A binder for this site on a Streptomyces HEAT repeat domain-containing protein has to cover a small nonpolar patch of methionine, proline and tryptophan while accommodating the charges around it: several arginines, a lysine and two adjacent glutamates. The starting point was an 84-residue minibinder. All structures and effects on binding were computed by a predictive model, not measured.

Target: MGTILKGMSRVRWHELTHAYGSAEEVPGRLSRVAWGDALTSASALSDLGLWLGELSVFDATTEAVPFLWDLAVTDAVANRSGVVQLLMTILEQANPPRLDVQYAAHQAVLDGRGLADRLADDEDPAVRAAAQDLMAAIDNHACEACRPA

Starting binder: MEELREKIKKELESIYEKIVEAEDEDSEEAKELKEQYVELLDKMFEIFGPNDPDAISFLRMSEWLFYDYLGPNSPRLQKLLEYE

Folding the sequences together gives this model.
């Protein structure tokens, strides 16, 4: 069936934190995004957004970002544009980064810049639009360590 | 009854750790561990009731496993998700 979210079980989510406490439910929500229909995926993304990026970023945010990128580039995922939008929310919440956790979260998003560039040419117009917005946010973010020379 | 609860909790924790540390998560050994976990969690709900807070905690931590092992269309998955 697919190899999406491989390695997710290696993360000790119960030892990580999000906005409302333990991150133990994050991998379940990622699974709902991976295999759920449009409504199930949208509901799971709403929870993940609130937990990982809308209020602040956390150690669970940084650990989740690689799996969000995996979902964003997987054609079978019902709501890929919503996943890209969550990545943008995380970047914006960690911009400018000041705390170690913010630096980690923003870097995890930036590590997928090449994927965002590819998704900006995606066949799905909602994915294209979300990826173009994310690319703009990446190019304009205020991080001294990331400033072009 | 508390002694039985602690025994089941320790066994669930032990099985879970073996699952997440397995070198090949698709091996027959890993699949057997996943089946043991699901069966034991079902028994925990049967013994202590559908609202048992410890069983619900294991359910929440392990939802990813139910999708991975049982699949999104499994009646067993749907039954487990109803405990939440």

## Mutant 1: position 64

The first edit was W to F at position 64, in binder helix 3, where the tryptophan lay against target M8, S9 and P27. The mutant was predicted to come out ahead of the start and became the working design. Phenylalanine touched the same three residues, so the smaller ring may simply have fitted them better.

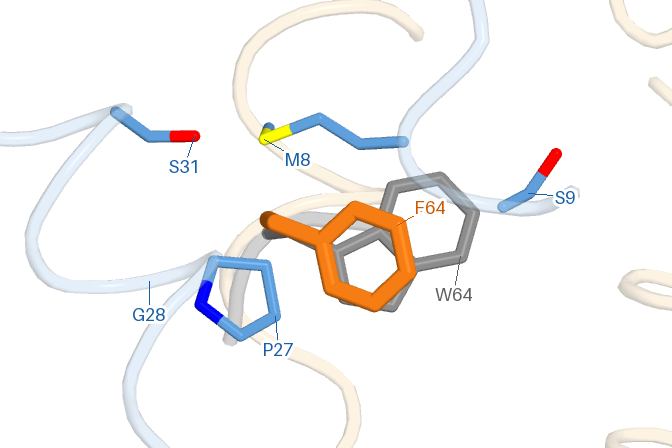
W to F at position 64 beside target M8, S9 and P27, with the old side chain gray, the new one orange and target residues blue. Dashes in these pictures mark polar contacts in a single prediction; the discussion ignores those that don't recur across predictions.

## Mutant 2: positions 17 and 84

E to D at position 17 (helix 1) came with E to R at position 84 (the C-terminus). The glutamates had formed salt bridges with target R12 and R32, respectively. Modelled binding was far worse than the working design's, and both edits were dropped. D17 kept its bridge, whereas R84 put a positive charge against target R32, making repulsion the likelier cause.

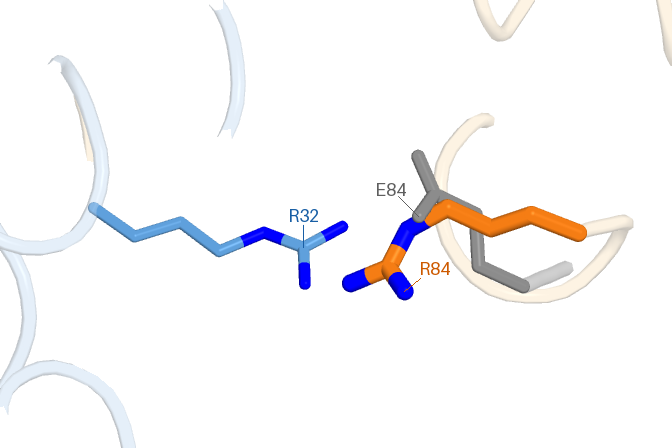
E to R at position 84, with target R32.

## Mutant 3: positions 20 and 57

V to A at position 20 (helix 1) was paired with S to H at position 57 (helix 3). The valine had rested on target S9, while the serine had no stable partner. The swap was expected to leave a stronger binder, and both edits were kept. A20 only grazed target S9 and R10, and H57 hydrogen-bonded to target E24. Histidine's longer reach may have helped, but neither edit was tried alone.

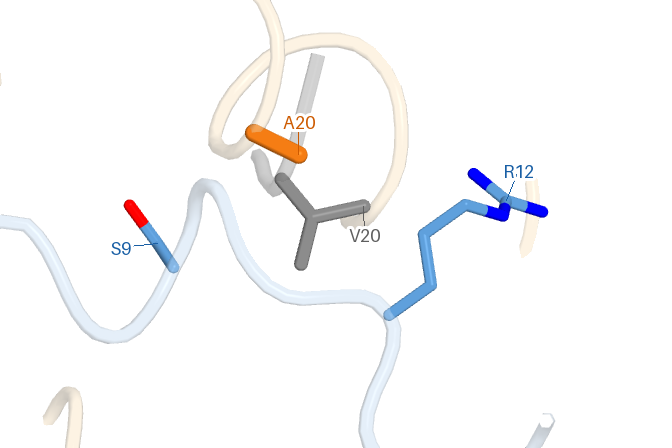
V to A at position 20, with target S9 and R12.

## Mutant 4: positions 24 and 64

The edits were D to E at position 24, a loop residue that brushed target R10, and F to V at position 64, which covered target M8, S9 and P27. According to the model, they likely diminished binding greatly, and neither was kept. Binder E24 had no lasting contact, V64 met target L5, M8 and W35, and binder D68 lost its salt bridge to target K6. Valine was probably too small to replace the ring.

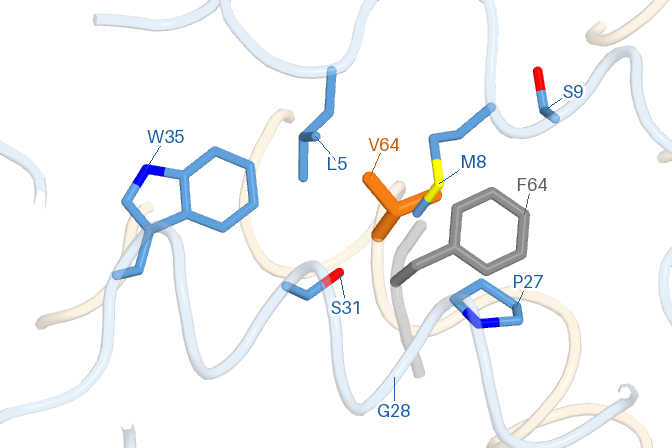
F to V at position 64, with target L5, M8, S9, P27 and W35.

## Mutant 5: position 64

F to Y at position 64 added a hydroxyl to the ring lying on target M8, S9 and P27. Compared with the working design, the mutant showed a predicted loss of affinity, so phenylalanine stayed. Tyrosine retained only the contact with M8, suggesting that this spot had little room for a polar tip.

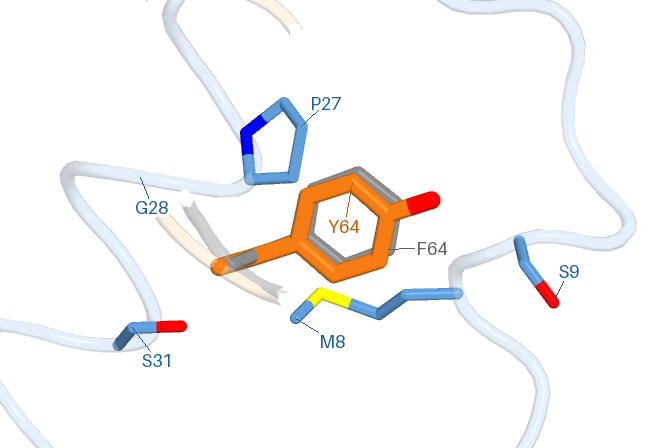
F to Y at position 64, with target M8, S9 and P27.

## Mutant 6: position 72

P to V at position 72 replaced a loop proline that sat against target W35. The mutant was expected to fall behind the working design and was set aside. Valine still touched W35, so the contacts did not explain the loss. Proline's rigidity may have helped shape the loop.

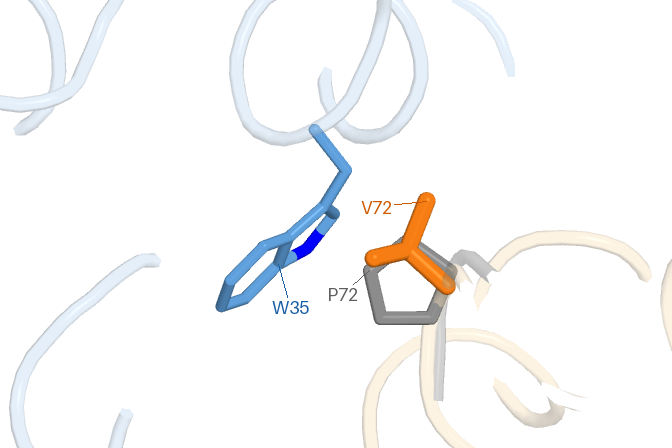
P to V at position 72, with target W35.

## Mutant 7: positions 68 and 84

D to V at position 68 (helix 3) and E to Q at position 84 replaced acids paired with target K6 and R32, respectively. Computed binding was much poorer, and both acids stayed. V68 leaned on target W35, and Q84 hydrogen-bonded to target R32. Binder E23 lost its backbone hydrogen bond to target R10. Giving up two salt bridges probably outweighed the gains, which included a new bridge from binder R60 to target E24.

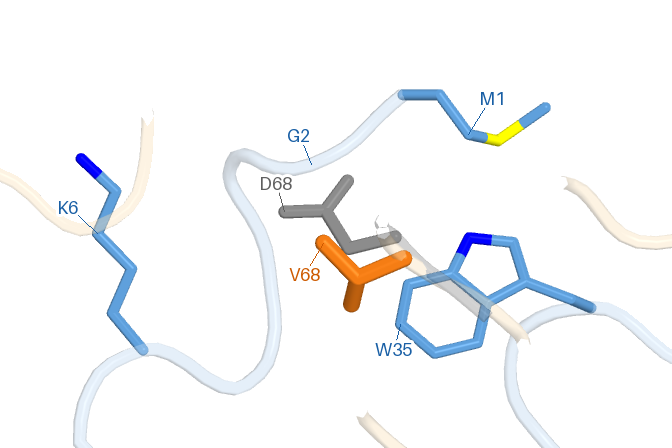
D to V at position 68, with target K6 and W35.

## Mutant 8: positions 60 and 67

Helix 3 received R to H at position 60 and Y to S at position 67. The arginine had lain along target E25, and the tyrosine across target S31 and W35. Together the edits were predicted to leave a far weaker binder and were discarded. H60 hydrogen-bonded to target E24 and E25, but S67 reached only W35, and binder E23 and D68 lost their links to target R10 and K6. Removing the aromatic ring was a plausible cause, though it was not isolated.

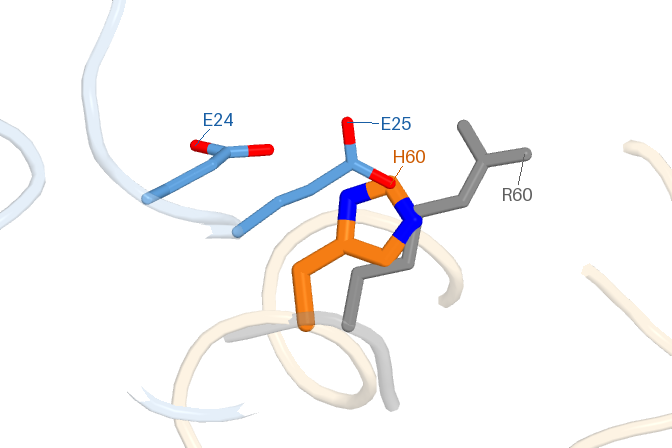
R to H at position 60, with target E24 and E25.

## Mutant 9: positions 22 and 63

A to G at position 22 (a loop) accompanied E to P at position 63 (helix 3). The alanine's backbone had hydrogen-bonded to target R10, and the glutamate had touched target G28 and paired with R32. The model indicated sharply diminished binding, and the pair was dropped. The binder could not be placed reliably, leaving no contacts to read. Proline may have disrupted the helix, and glycine may have loosened the loop.

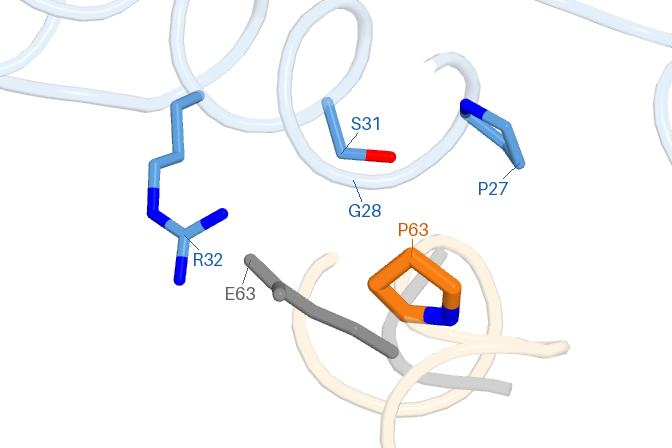
E to P at position 63, with target G28 and R32.

## Mutant 10: positions 17 and 61

E to W at position 17 replaced the salt-bridge partner of target R12, and M to A at position 61 shortened a helix 3 residue that skimmed target H14 and E24. Predicted affinity was about unchanged, and the working design stood. W17 lay against target R12 and H14, A61 grazed target E24, and binder E84 lost its bridge to target R32. New packing may have offset the lost charge pairs.

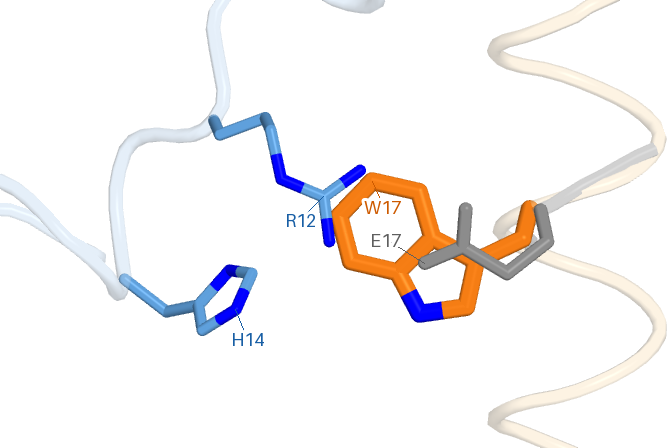
E to W at position 17, with target R12 and H14.

## Mutant 11: positions 60 and 63

R to K at position 60 and E to D at position 63 both conserved charge. The arginine had rested on target E25, and the glutamate had touched target G28 and bridged to R32. This mutant was predicted to finish ahead and became the working design. K60 stayed on target E25, D63 kept the bridge without touching G28, and binder M61 settled against target E24. The smaller side chains perhaps seated the helix better, though their separate shares were unknown.

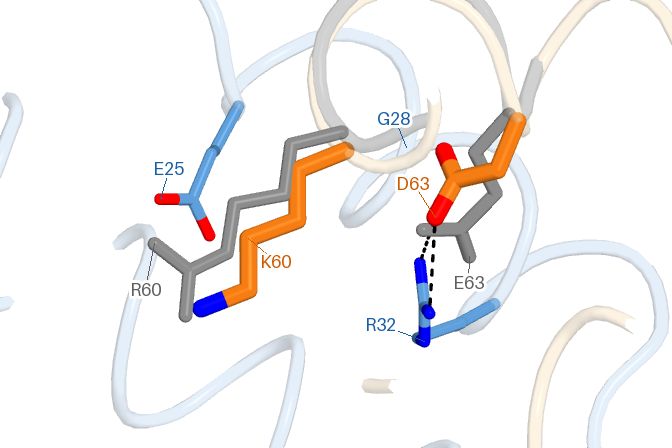
R to K at position 60 and E to D at position 63, with target E25, G28 and R32.

## Mutant 12: positions 63 and 69

D to E at position 63 lengthened the acid paired with target R32, and Y to V at position 69 changed a helix 3 residue with no consistent target contact. Modelled binding was worse, and neither edit was kept. E63 held the bridge and regained target G28, while V69 found no partner. Binder D68 lost target K6, and binder E84 approached the like-charged target E25. Either edit could have shifted the helix.

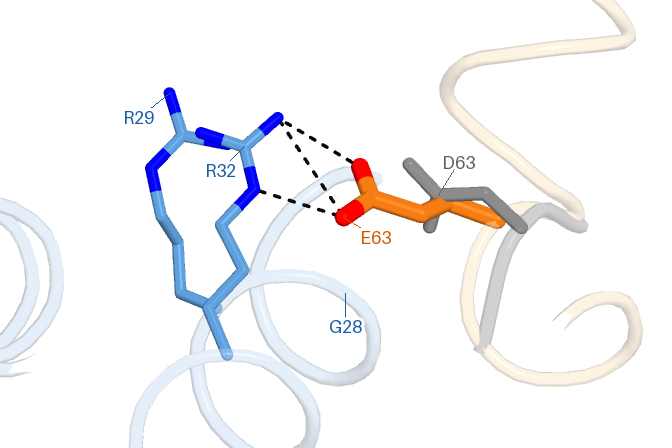
D to E at position 63, with target G28, R29 and R32.

## Mutant 13: positions 25 and 81

E to Q at position 25 (a loop) came with L to Q at position 81 (helix 4). The glutamate had lain against target K6 and hydrogen-bonded to the backbone of target G7, while the leucine only brushed target R32. The swap was expected to leave a much weaker binder and was dropped. No trustworthy binding geometry emerged. Losing a charge near K6 or unsettling the binder's fold could each have contributed.

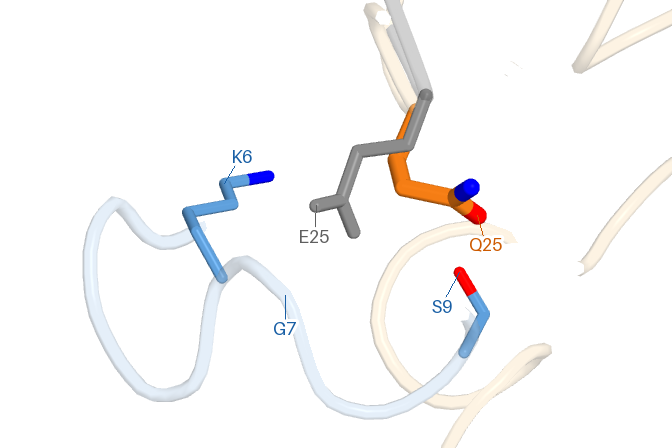
E to Q at position 25, overlaid on the earlier design's pose, with target K6, G7 and S9.

## Mutant 14: position 60

K to E at position 60 reversed the charge resting on target E25. By the model's account this likely diminished binding, so lysine stayed. E60 still touched that glutamate and presumably repelled it. Binder A22 also lost its backbone hydrogen bond to target R10, and binder M61 its contact with target H14.

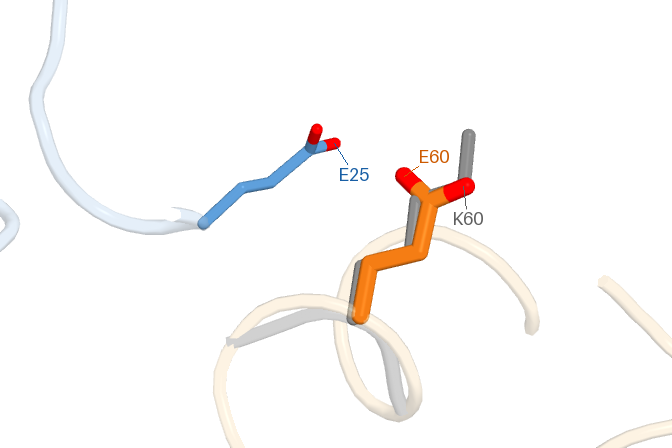
K to E at position 60, with target E25.

## Mutant 15: position 22

A to I at position 22 enlarged the loop residue whose backbone bonded to target R10. The mutant showed essentially no change in computed affinity, and alanine was retained. I22 only grazed R10, but binder E25 gained a salt bridge to that arginine, which may have compensated.

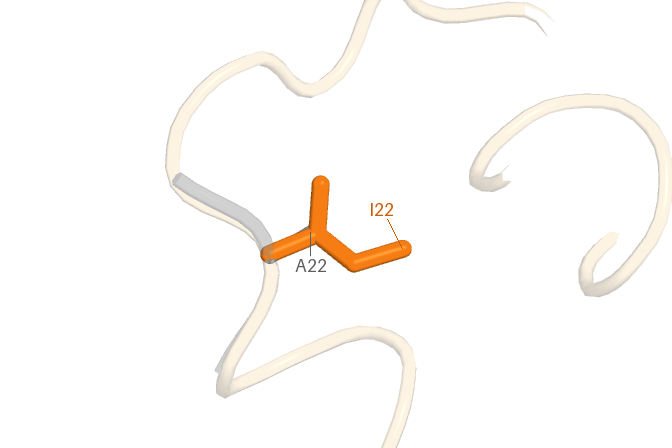
A to I at position 22, with no target residue near enough to draw.

## Mutant 16: positions 60 and 67

K to R at position 60 was combined with Y to R at position 67. The lysine had contacted target E25, and the tyrosine target S31 and W35. The mutant was predicted to land far behind the working design and was discarded. R60 kept the same contact. R67 hydrogen-bonded to S31 and touched W35, but brought positive charge close to target R32. That repulsion and the missing ring were the likelier causes, since earlier working designs had carried R60.

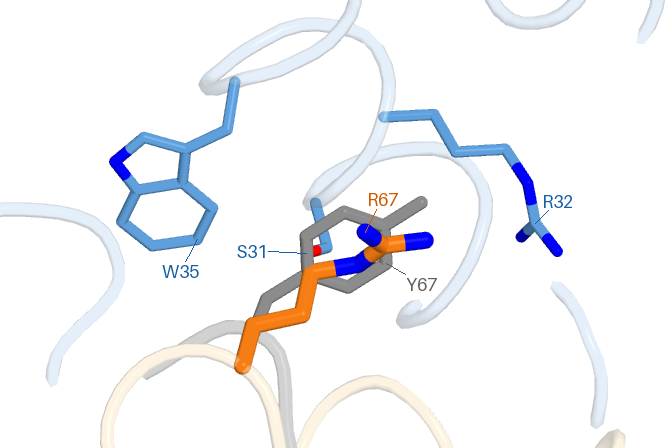
Y to R at position 67, with target S31, R32 and W35.

## Mutant 17: position 61

M to H at position 61 replaced a side chain nestled against target H14 and E24. Predicted binding was worse than the working design's, and methionine stayed. H61 hydrogen-bonded to E24 but left H14, while binder D68 gained contact with target W35. Flexible methionine probably spanned the two target residues better than a polar ring.

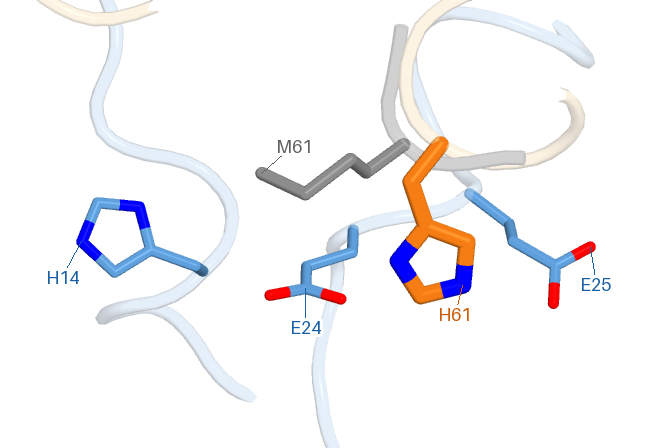
M to H at position 61, with target H14, E24 and E25.

## The final design and what the target wants

The best design overall was mutant 11, predicted to bind far better than the start, with a confidently modelled interface. It carried V to A at position 20, S to H at position 57, R to K at position 60, E to D at position 63 and W to F at position 64.

Final binder: MEELREKIKKELESIYEKIAEAEDEDSEEAKELKEQYVELLDKMFEIFGPNDPDAIHFLKMSDFLFYDYLGPNSPRLQKLLEYE

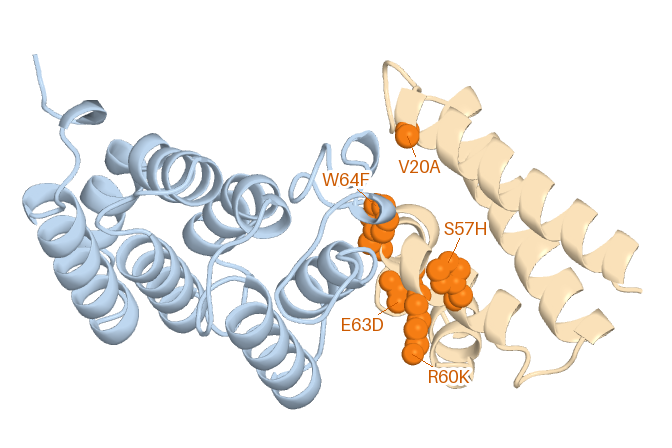
The final complex, with the target pale blue, the binder pale orange and side chains that differ from the start as orange spheres.

The predictions favored a nonpolar center, with binder F64 on target M8, S9 and P27, and binder Y67 and P72 on target W35. Around it they favored acids facing the target's basic residues: D63 and E84 at target R32, and E25, D26 and D68 at target K6. Binder H57, K60 and M61 suited the patch formed by target H14, E24 and E25, while the backbone at binder positions 22 and 23 held target R10. Several of these preferences rested on paired edits, and positions 17 and 22 each tolerated a bulkier residue.

The predictions argued against like charges beside target R32 or E25, valine or tyrosine at position 64, giving up the ring at 67, and proline within helix 3. They also disfavored trading packing or a salt bridge for a new hydrogen bond at the same position.